Side-chain replacements in a minibinder against a DUF1667 protein

The target was a DUF1667 domain-containing protein from Sphaerochaeta.

Target sequence: MTREYTCIICPIGCDMVAEIEDNEMISLTGNNCAKGRSYVQQELTDAMRTLSTSVVVKGGELPVASVRLNRPVPKASLFKVMAEAKKVILLAPVRIGQVALKDVAGTGAALIVTKHVDVIH

Starting minibinder: GEEEFEVPSEDGNWRVFFSREEGGITMFSIISDPDNVDFDDVANQLAQSDNPLLREFAPEFRRVFGDDFLQ

Co-folded model of the target and the binder:
Amino acid sequence: MTREYTCIICPIGCDMVAEIEDNEMISLTGNNCAKGRSYVQQELTDAMRTLSTSVVVKGGELPVASVRLNRPVPKASLFKVMAEAKKVILLAPVRIGQVALKDVAGTGAALIVTKHVDVIH
Amino acid sequence: GEEEFEVPSEDGNWRVFFSREEGGITMFSIISDPDNVDFDDVANQLAQSDNPLLREFAPEFRRVFGDDFLQ
Repeated sequence: MTREYTCIICPIGCDMVAEIEDNEMISLTGNNCAKGRSYVQQELTDAMRTLSTSVVVKGGELPVASVRLNRPVPKASLFKVMAEAKKVILLAPVRIGQVALKDVAGTGAALIVTKHVDVIH
Repeated sequence: GEEEFEVPSEDGNWRVFFSREEGGITMFSIISDPDNVDFDDVANQLAQSDNPLLREFAPEFRRVFGDDFLQ
């Protein structure tokens, strides 16, 4: 995909177009110096986040279990990840390492259980 | 029912989103920089917040995200 950036490092204010694949900059045009490239790289790094959230557990000592992404995802996908996690229902017992959801929000990442939740009583 | 809050860390390394759902369940989502988040630090910041709702959530947060990450 392509994204447009305006470098703010110097008074020139280069308008740049970056080609991005899998959240990596493949090419950059429009920059007059290496500082523009560094600026875009920093913005891409800031766009990736990891997420820990909770999913519903039925029949457990706790009503939810913590899960985490097994890899960082684009920041723009995080609300969709949270929305999909909200729909997950696990049955106790829930074990650390259990996959709660695969290919979450189309990112290729999975939500992995990080808390053991025993059956209630 | 569906109250949603965002609490950013002081250093910007993480932010927590949480909501009160129908049925009384509190859901937590923690967004962080690619580095790991310190859940004890998150719980402490919630417990010391000026917002009484955030202070109310701190025990629930610690119950959900506590202990098992230490093993």

All structures here were predicted, and every statement about binding rests on a computed assessment of their interfaces rather than on measurement.

The first mutant carried P34I, and its predicted affinity rose. In the binder loop following strand 3, proline had only grazed target M48, T50 and P72. Isoleucine made a backbone hydrogen bond to target T50, as did binder S32, while binder D33 came to rest against target R49. Proline lacks an amide hydrogen and restricts the backbone, so removing it probably let the loop settle against the target. This mutant became the current lead.

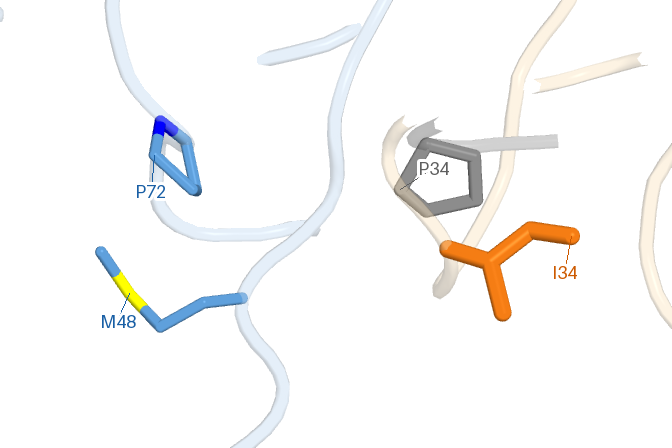
P34I near target M48 and P72, with the old side chain in gray, the new one in orange and target residues in blue. The close-ups each come from a single predicted structure, whose polar contacts are dashed; the text follows the consensus of the predictions, so the two can differ.

With S32N, predicted affinity fell. Binder S32, on strand 3, had paired backbone to backbone with target T50, but the asparagine mutant could not be placed on the target with confidence. Asparagine is generally a poor strand former and may have disturbed the pairing, though there were no reliable contacts to check this against.

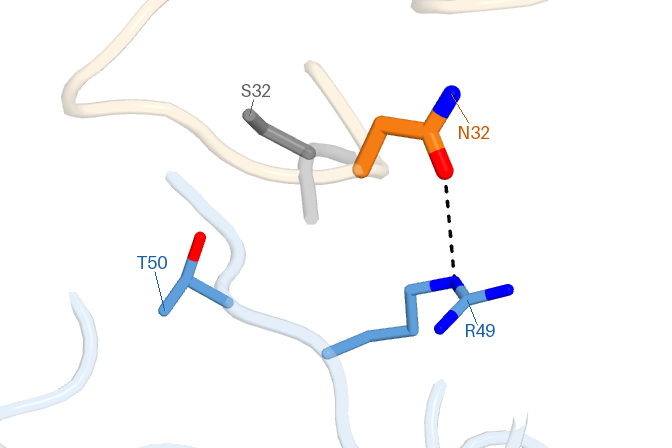
S32N beside target R49 and T50.

The mutant R15T+M27F+G66P was predicted to bind more tightly. On binder strand 3, methionine 27 had brushed target S54, V55 and V64, whereas phenylalanine packed against target V56 and K86. An aromatic ring suits both a valine and the hydrocarbon stem of a lysine. Loop position 66 went from no stable contact to a proline lying against target K115, and position 15 stayed out of contact. Binder E21 also took over from E4 as the salt-bridge partner of target K86. The added packing plausibly helped, but no single replacement could be credited. All three were carried forward.

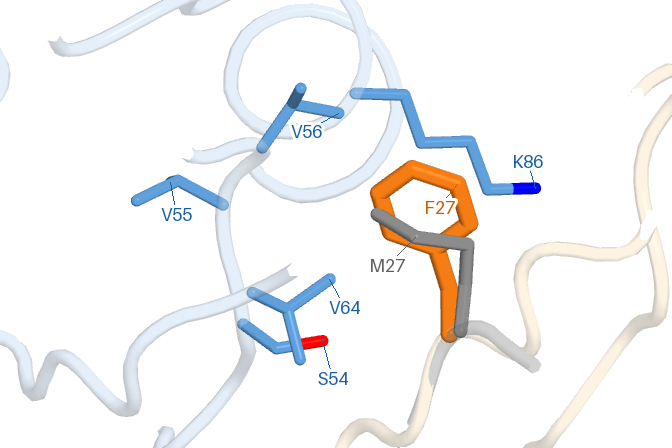
M27F among target S54, V55, V56, V64 and K86.

S19N+E21L lowered predicted affinity. Both positions lie on binder strand 2. Asparagine kept the serine's hydrogen bond to target K86 and added packing, but leucine gave up the glutamate's salt bridge and found no other partner. Losing the charge pair seemed the likelier cause, and a new contact between binder F27 and target S54 did not make up the difference.

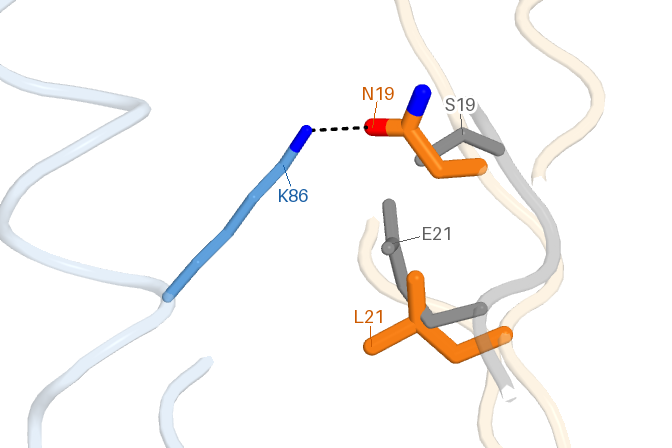
S19N+E21L with target K86.

E21R+F28L+F69E was also predicted to bind more weakly than the current lead. Arginine at binder position 21 could not form the salt bridge with the like-charged target K86. Leucine 28 preserved the backbone bonds to target T53 and S54. In the binder's terminal loop, F69 had packed on target I96, while glutamate only skimmed target T114 and K115. Binder F27 also shifted from target V56 to M82. The lost charge pair and the lost nonpolar packing could each have contributed.

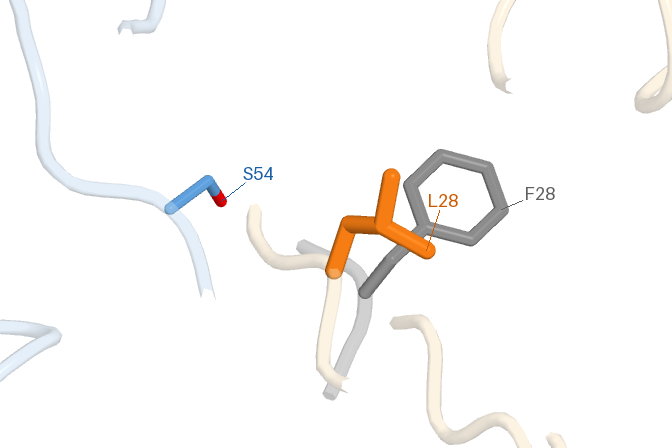
F28L next to target S54.

Predicted affinity dropped for S29T+D33E+F65H, even though each new residue added a contact. Threonine 29 on binder strand 3 kept the hydrogen bond to target T53 and reached target L51, and glutamate 33 formed a salt bridge with target R49. Histidine 65 hydrogen-bonded to target S54 but lacked the phenylalanine's packing on target S52. Elsewhere, some packing was gained, but binder F17, F27 and I31 lost their contacts with target F79, K86 and M82, respectively. The new polar bonds apparently did not pay for the loosened hold on the target's helical residues.

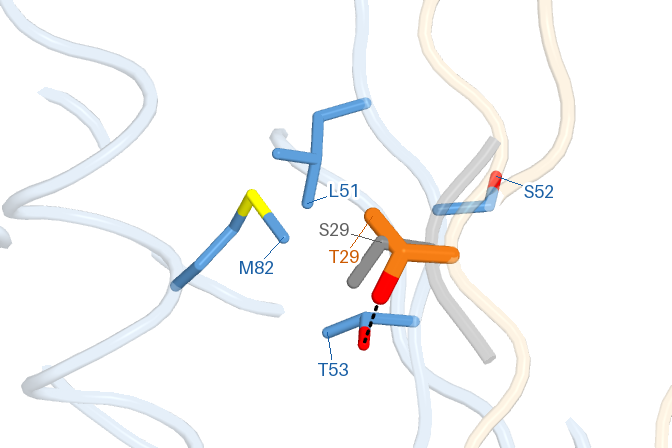
S29T with target L51, S52, T53 and M82.

The single replacement F27P reduced predicted affinity. The binder's phenylalanine had covered target V56 and K86, and proline made only glancing contact with target S54. Proline also fits badly within a strand, so the decline could reflect a strained backbone as well as the missing ring.

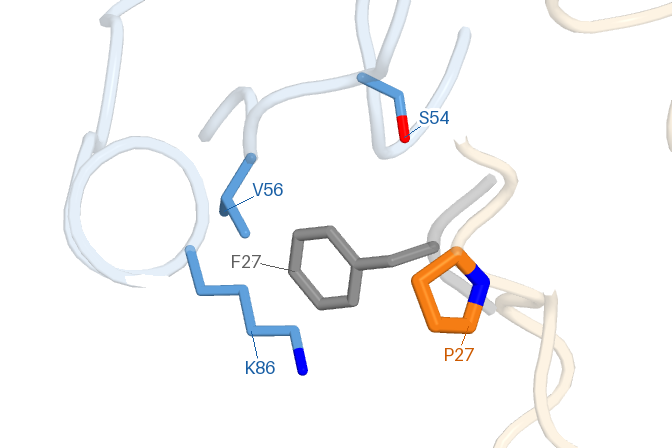
F27P near target S54, V56 and K86.

For F28H+I34T+F39Y, predicted affinity fell sharply. In the current lead, binder F28 made backbone bonds to target T53 and S54, I34 made one to target T50, and F39 on helix 1 packed against target S52. The mutant gave no dependable model of the complex. All three replacements made nonpolar residues more polar, which may have unsettled the binder's own packing, but their effects could not be separated.

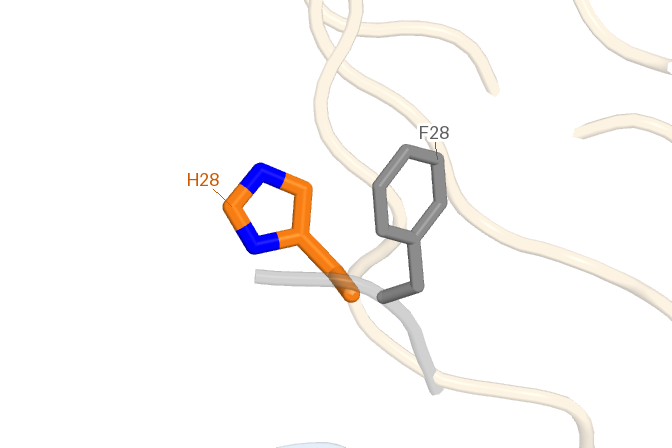
F28H, with no target residue close enough to be drawn.

T26I+F28W+I31L, all on binder strand 3, gave weaker predicted binding. Position 26 remained at the fringe of the interface, and tryptophan 28 kept the backbone bonds. Leucine 31 still packed on target L78 and M82 but exchanged target R49 for L51, while binder D33 gained a salt bridge with target R49. These contacts did not clearly explain the decline. Isoleucine's greater preference for strands was one possible factor.

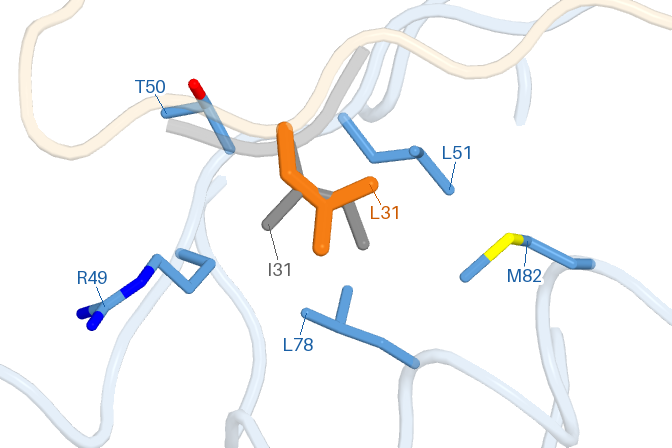
I31L among target R49, T50, L51, L78 and M82.

S32W+R63Q+F69Y was predicted to bind much more weakly. Tryptophan 32 retained the backbone pairing with target T50 and spread over target T50, L51 and S52, but the additional backbone bond to T50 disappeared. Tyrosine 69 left target I96 to pack on target T114 and hydrogen-bond to target S52, and binder position 63 remained marginal. Meanwhile, binder I30 and F39 both lost their packing on target S52. The bulky indole and the added hydroxyl may have crowded out residues that already fitted there.

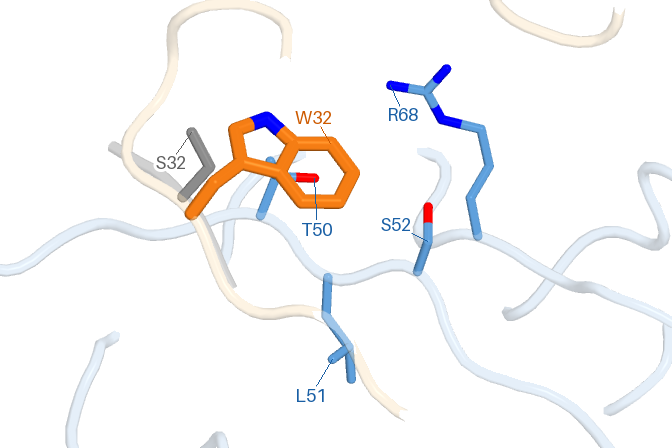
S32W with target T50, L51, S52 and R68.

With F18I+F69I, predicted affinity rose substantially. Isoleucine 69 packed on target T114 and K115 in place of the phenylalanine's contact with target I96, suggesting that a compact aliphatic group suited the threonine methyl and lysine stem. Position 18 on binder strand 2 had no steady target contact before or after, but its neighbor F17 gained packing on target M82. An indirect effect through the binder's fold was therefore possible too. The double mutant became the current lead.

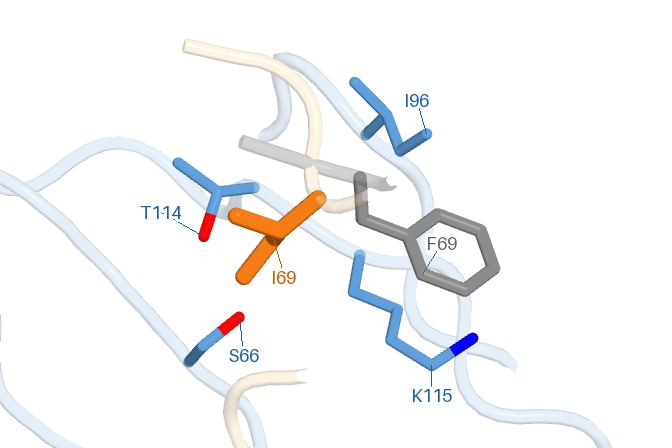
F69I near target S66, I96, T114 and K115.

S32A left predicted affinity essentially unchanged. Alanine preserved the backbone bonding to target T50, so the binder's serine hydroxyl appeared dispensable. Taken with the asparagine and tryptophan mutants, this suggested that a small residue was the safest choice here. The current lead kept its serine.

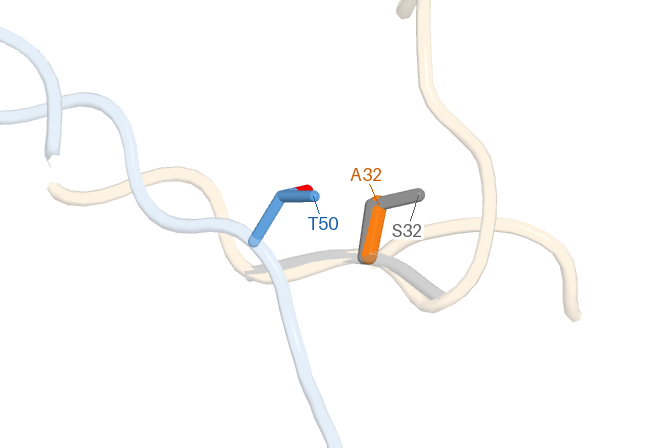
S32A beside target T50.

I30V+I69F weakened predicted binding. Valine 30 on binder strand 3 still paired with the backbone of target S52 but, being a carbon shorter, no longer packed against it. The restored phenylalanine 69 had no steady partner, and binder P66 slipped off target K115. Either loss of packing could have accounted for the result.

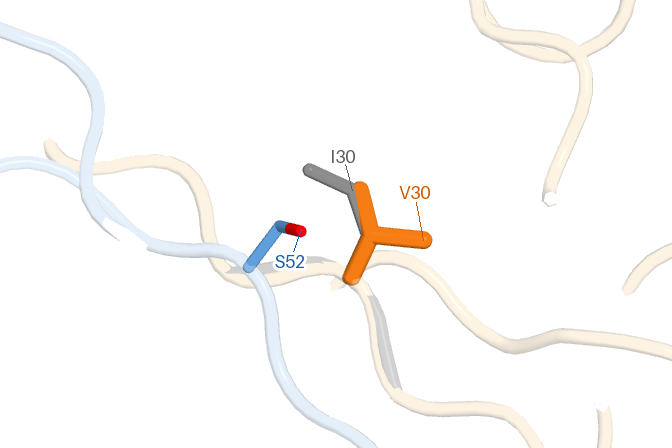
I30V next to target S52.

Predicted affinity likewise declined with F17Y+I30V+V64I. Tyrosine 17 stayed on target F79 but lost target M82, perhaps because a hydroxyl suited this nonpolar patch poorly. Valine 30 again failed to pack on target S52. On binder helix 2, isoleucine 64 kept the valine's contacts with target V64 and S66, although binder F28 lost one of its backbone bonds to target S54.

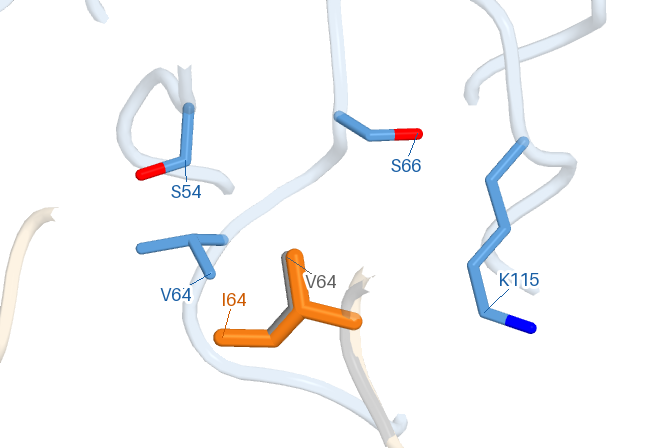
V64I in the binder, near target S54, V64, S66 and K115.

The mutant P52E+I69F was predicted to bind less tightly. Position 52 on binder helix 2 made no lasting target contact as either residue. Phenylalanine 69 gave up the isoleucine's packing on target T114 and K115 for light contact with target I96 and T114. Both mutants that restored this ring had thus fared worse, which supported isoleucine, though each also carried a second replacement.

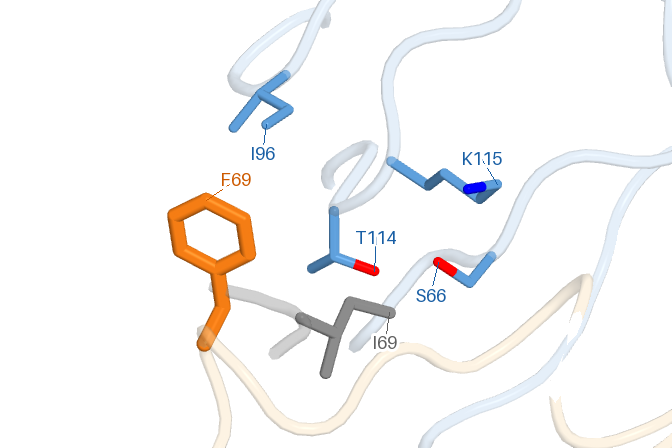
I69F near target S66, I96, T114 and K115.

D33E+V64I made little difference to predicted affinity and was not adopted. The longer glutamate in the binder loop added a salt bridge to the existing packing on target R49. Isoleucine 64 kept target V64 but lost target S66, and binder F28 again lost a backbone bond to target S54. Either these effects offset one another or each was small.

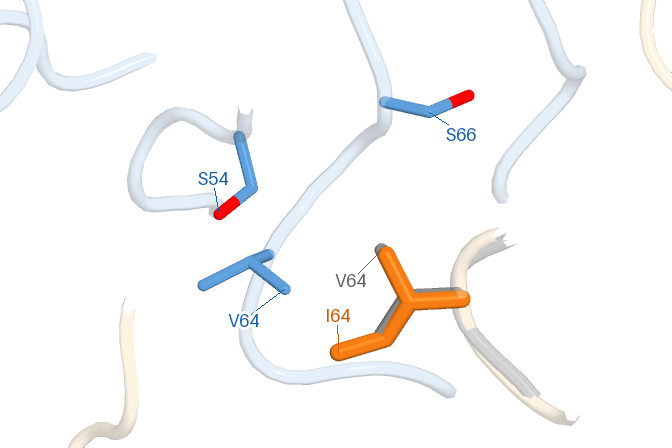
V64I in the binder, with target S54, V64 and S66.

Predicted affinity held steady with R63N. The arginine on binder helix 2 had only brushed target L62 and K115, and asparagine still brushed L62. Neither length nor positive charge seemed important at this peripheral position, and the current lead was retained.

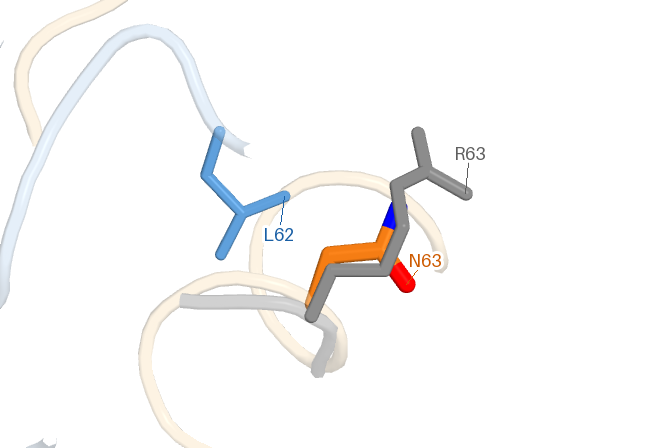
R63N beside target L62.

V64I on its own was predicted to bind about as tightly as the current lead, and was not kept. The binder's isoleucine packed on target V64 but not S66, and binder F65 lost its contact with target S52. This neutral result suggested that the salt bridge from D33E had added little, and that F17Y, I30V or both lay behind the decline of F17Y+I30V+V64I.

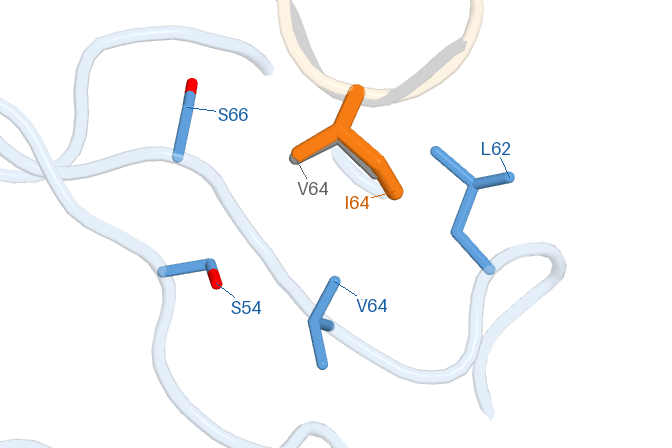
V64I in the binder, among target S54, L62, V64 and S66.

The best design overall was the lead established by F18I+F69I. It carried R15T+F18I+M27F+P34I+G66P+F69I relative to the start, had a confidently modelled interface, and was predicted to bind far more tightly than the starting minibinder.

Final sequence: GEEEFEVPSEDGNWTVFISREEGGITFFSIISDIDNVDFDDVANQLAQSDNPLLREFAPEFRRVFPDDILQ

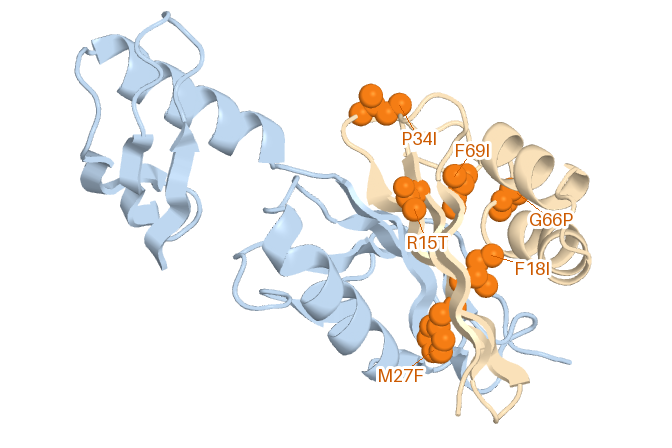
The whole final complex, with the target in pale blue, the binder in pale orange and the side chains that differ from the start as orange spheres.

Against this target, the predictions favored a binder strand whose positions 28, 30 and 32 paired with the backbone of target S54, S52 and T50. They favored a small residue at binder position 32 and isoleucine over proline at 34. Nonpolar side chains flanked this pairing. On one side, binder F17, F27 and I31 covered target F79, M82, V56 and L78. On the other, binder I30, F39 and F65 packed on target S52, valine or isoleucine at 64 met target V64, and P66 and I69 lay against the target's T114 and K115 loop. The best design also met target K86 with a hydrogen bond from binder S19 and a salt bridge from E21, whereas a salt bridge to target R49 brought no evident benefit.

The predictions disfavored proline at binder position 27 and asparagine at 32. With less certainty, because the replacements came in groups, they also argued against bulk at 32, a shorter side chain at 30, an aromatic or charged residue at 69, loss of the acid at 21, and more polar residues at 17, 28, 39 and 65.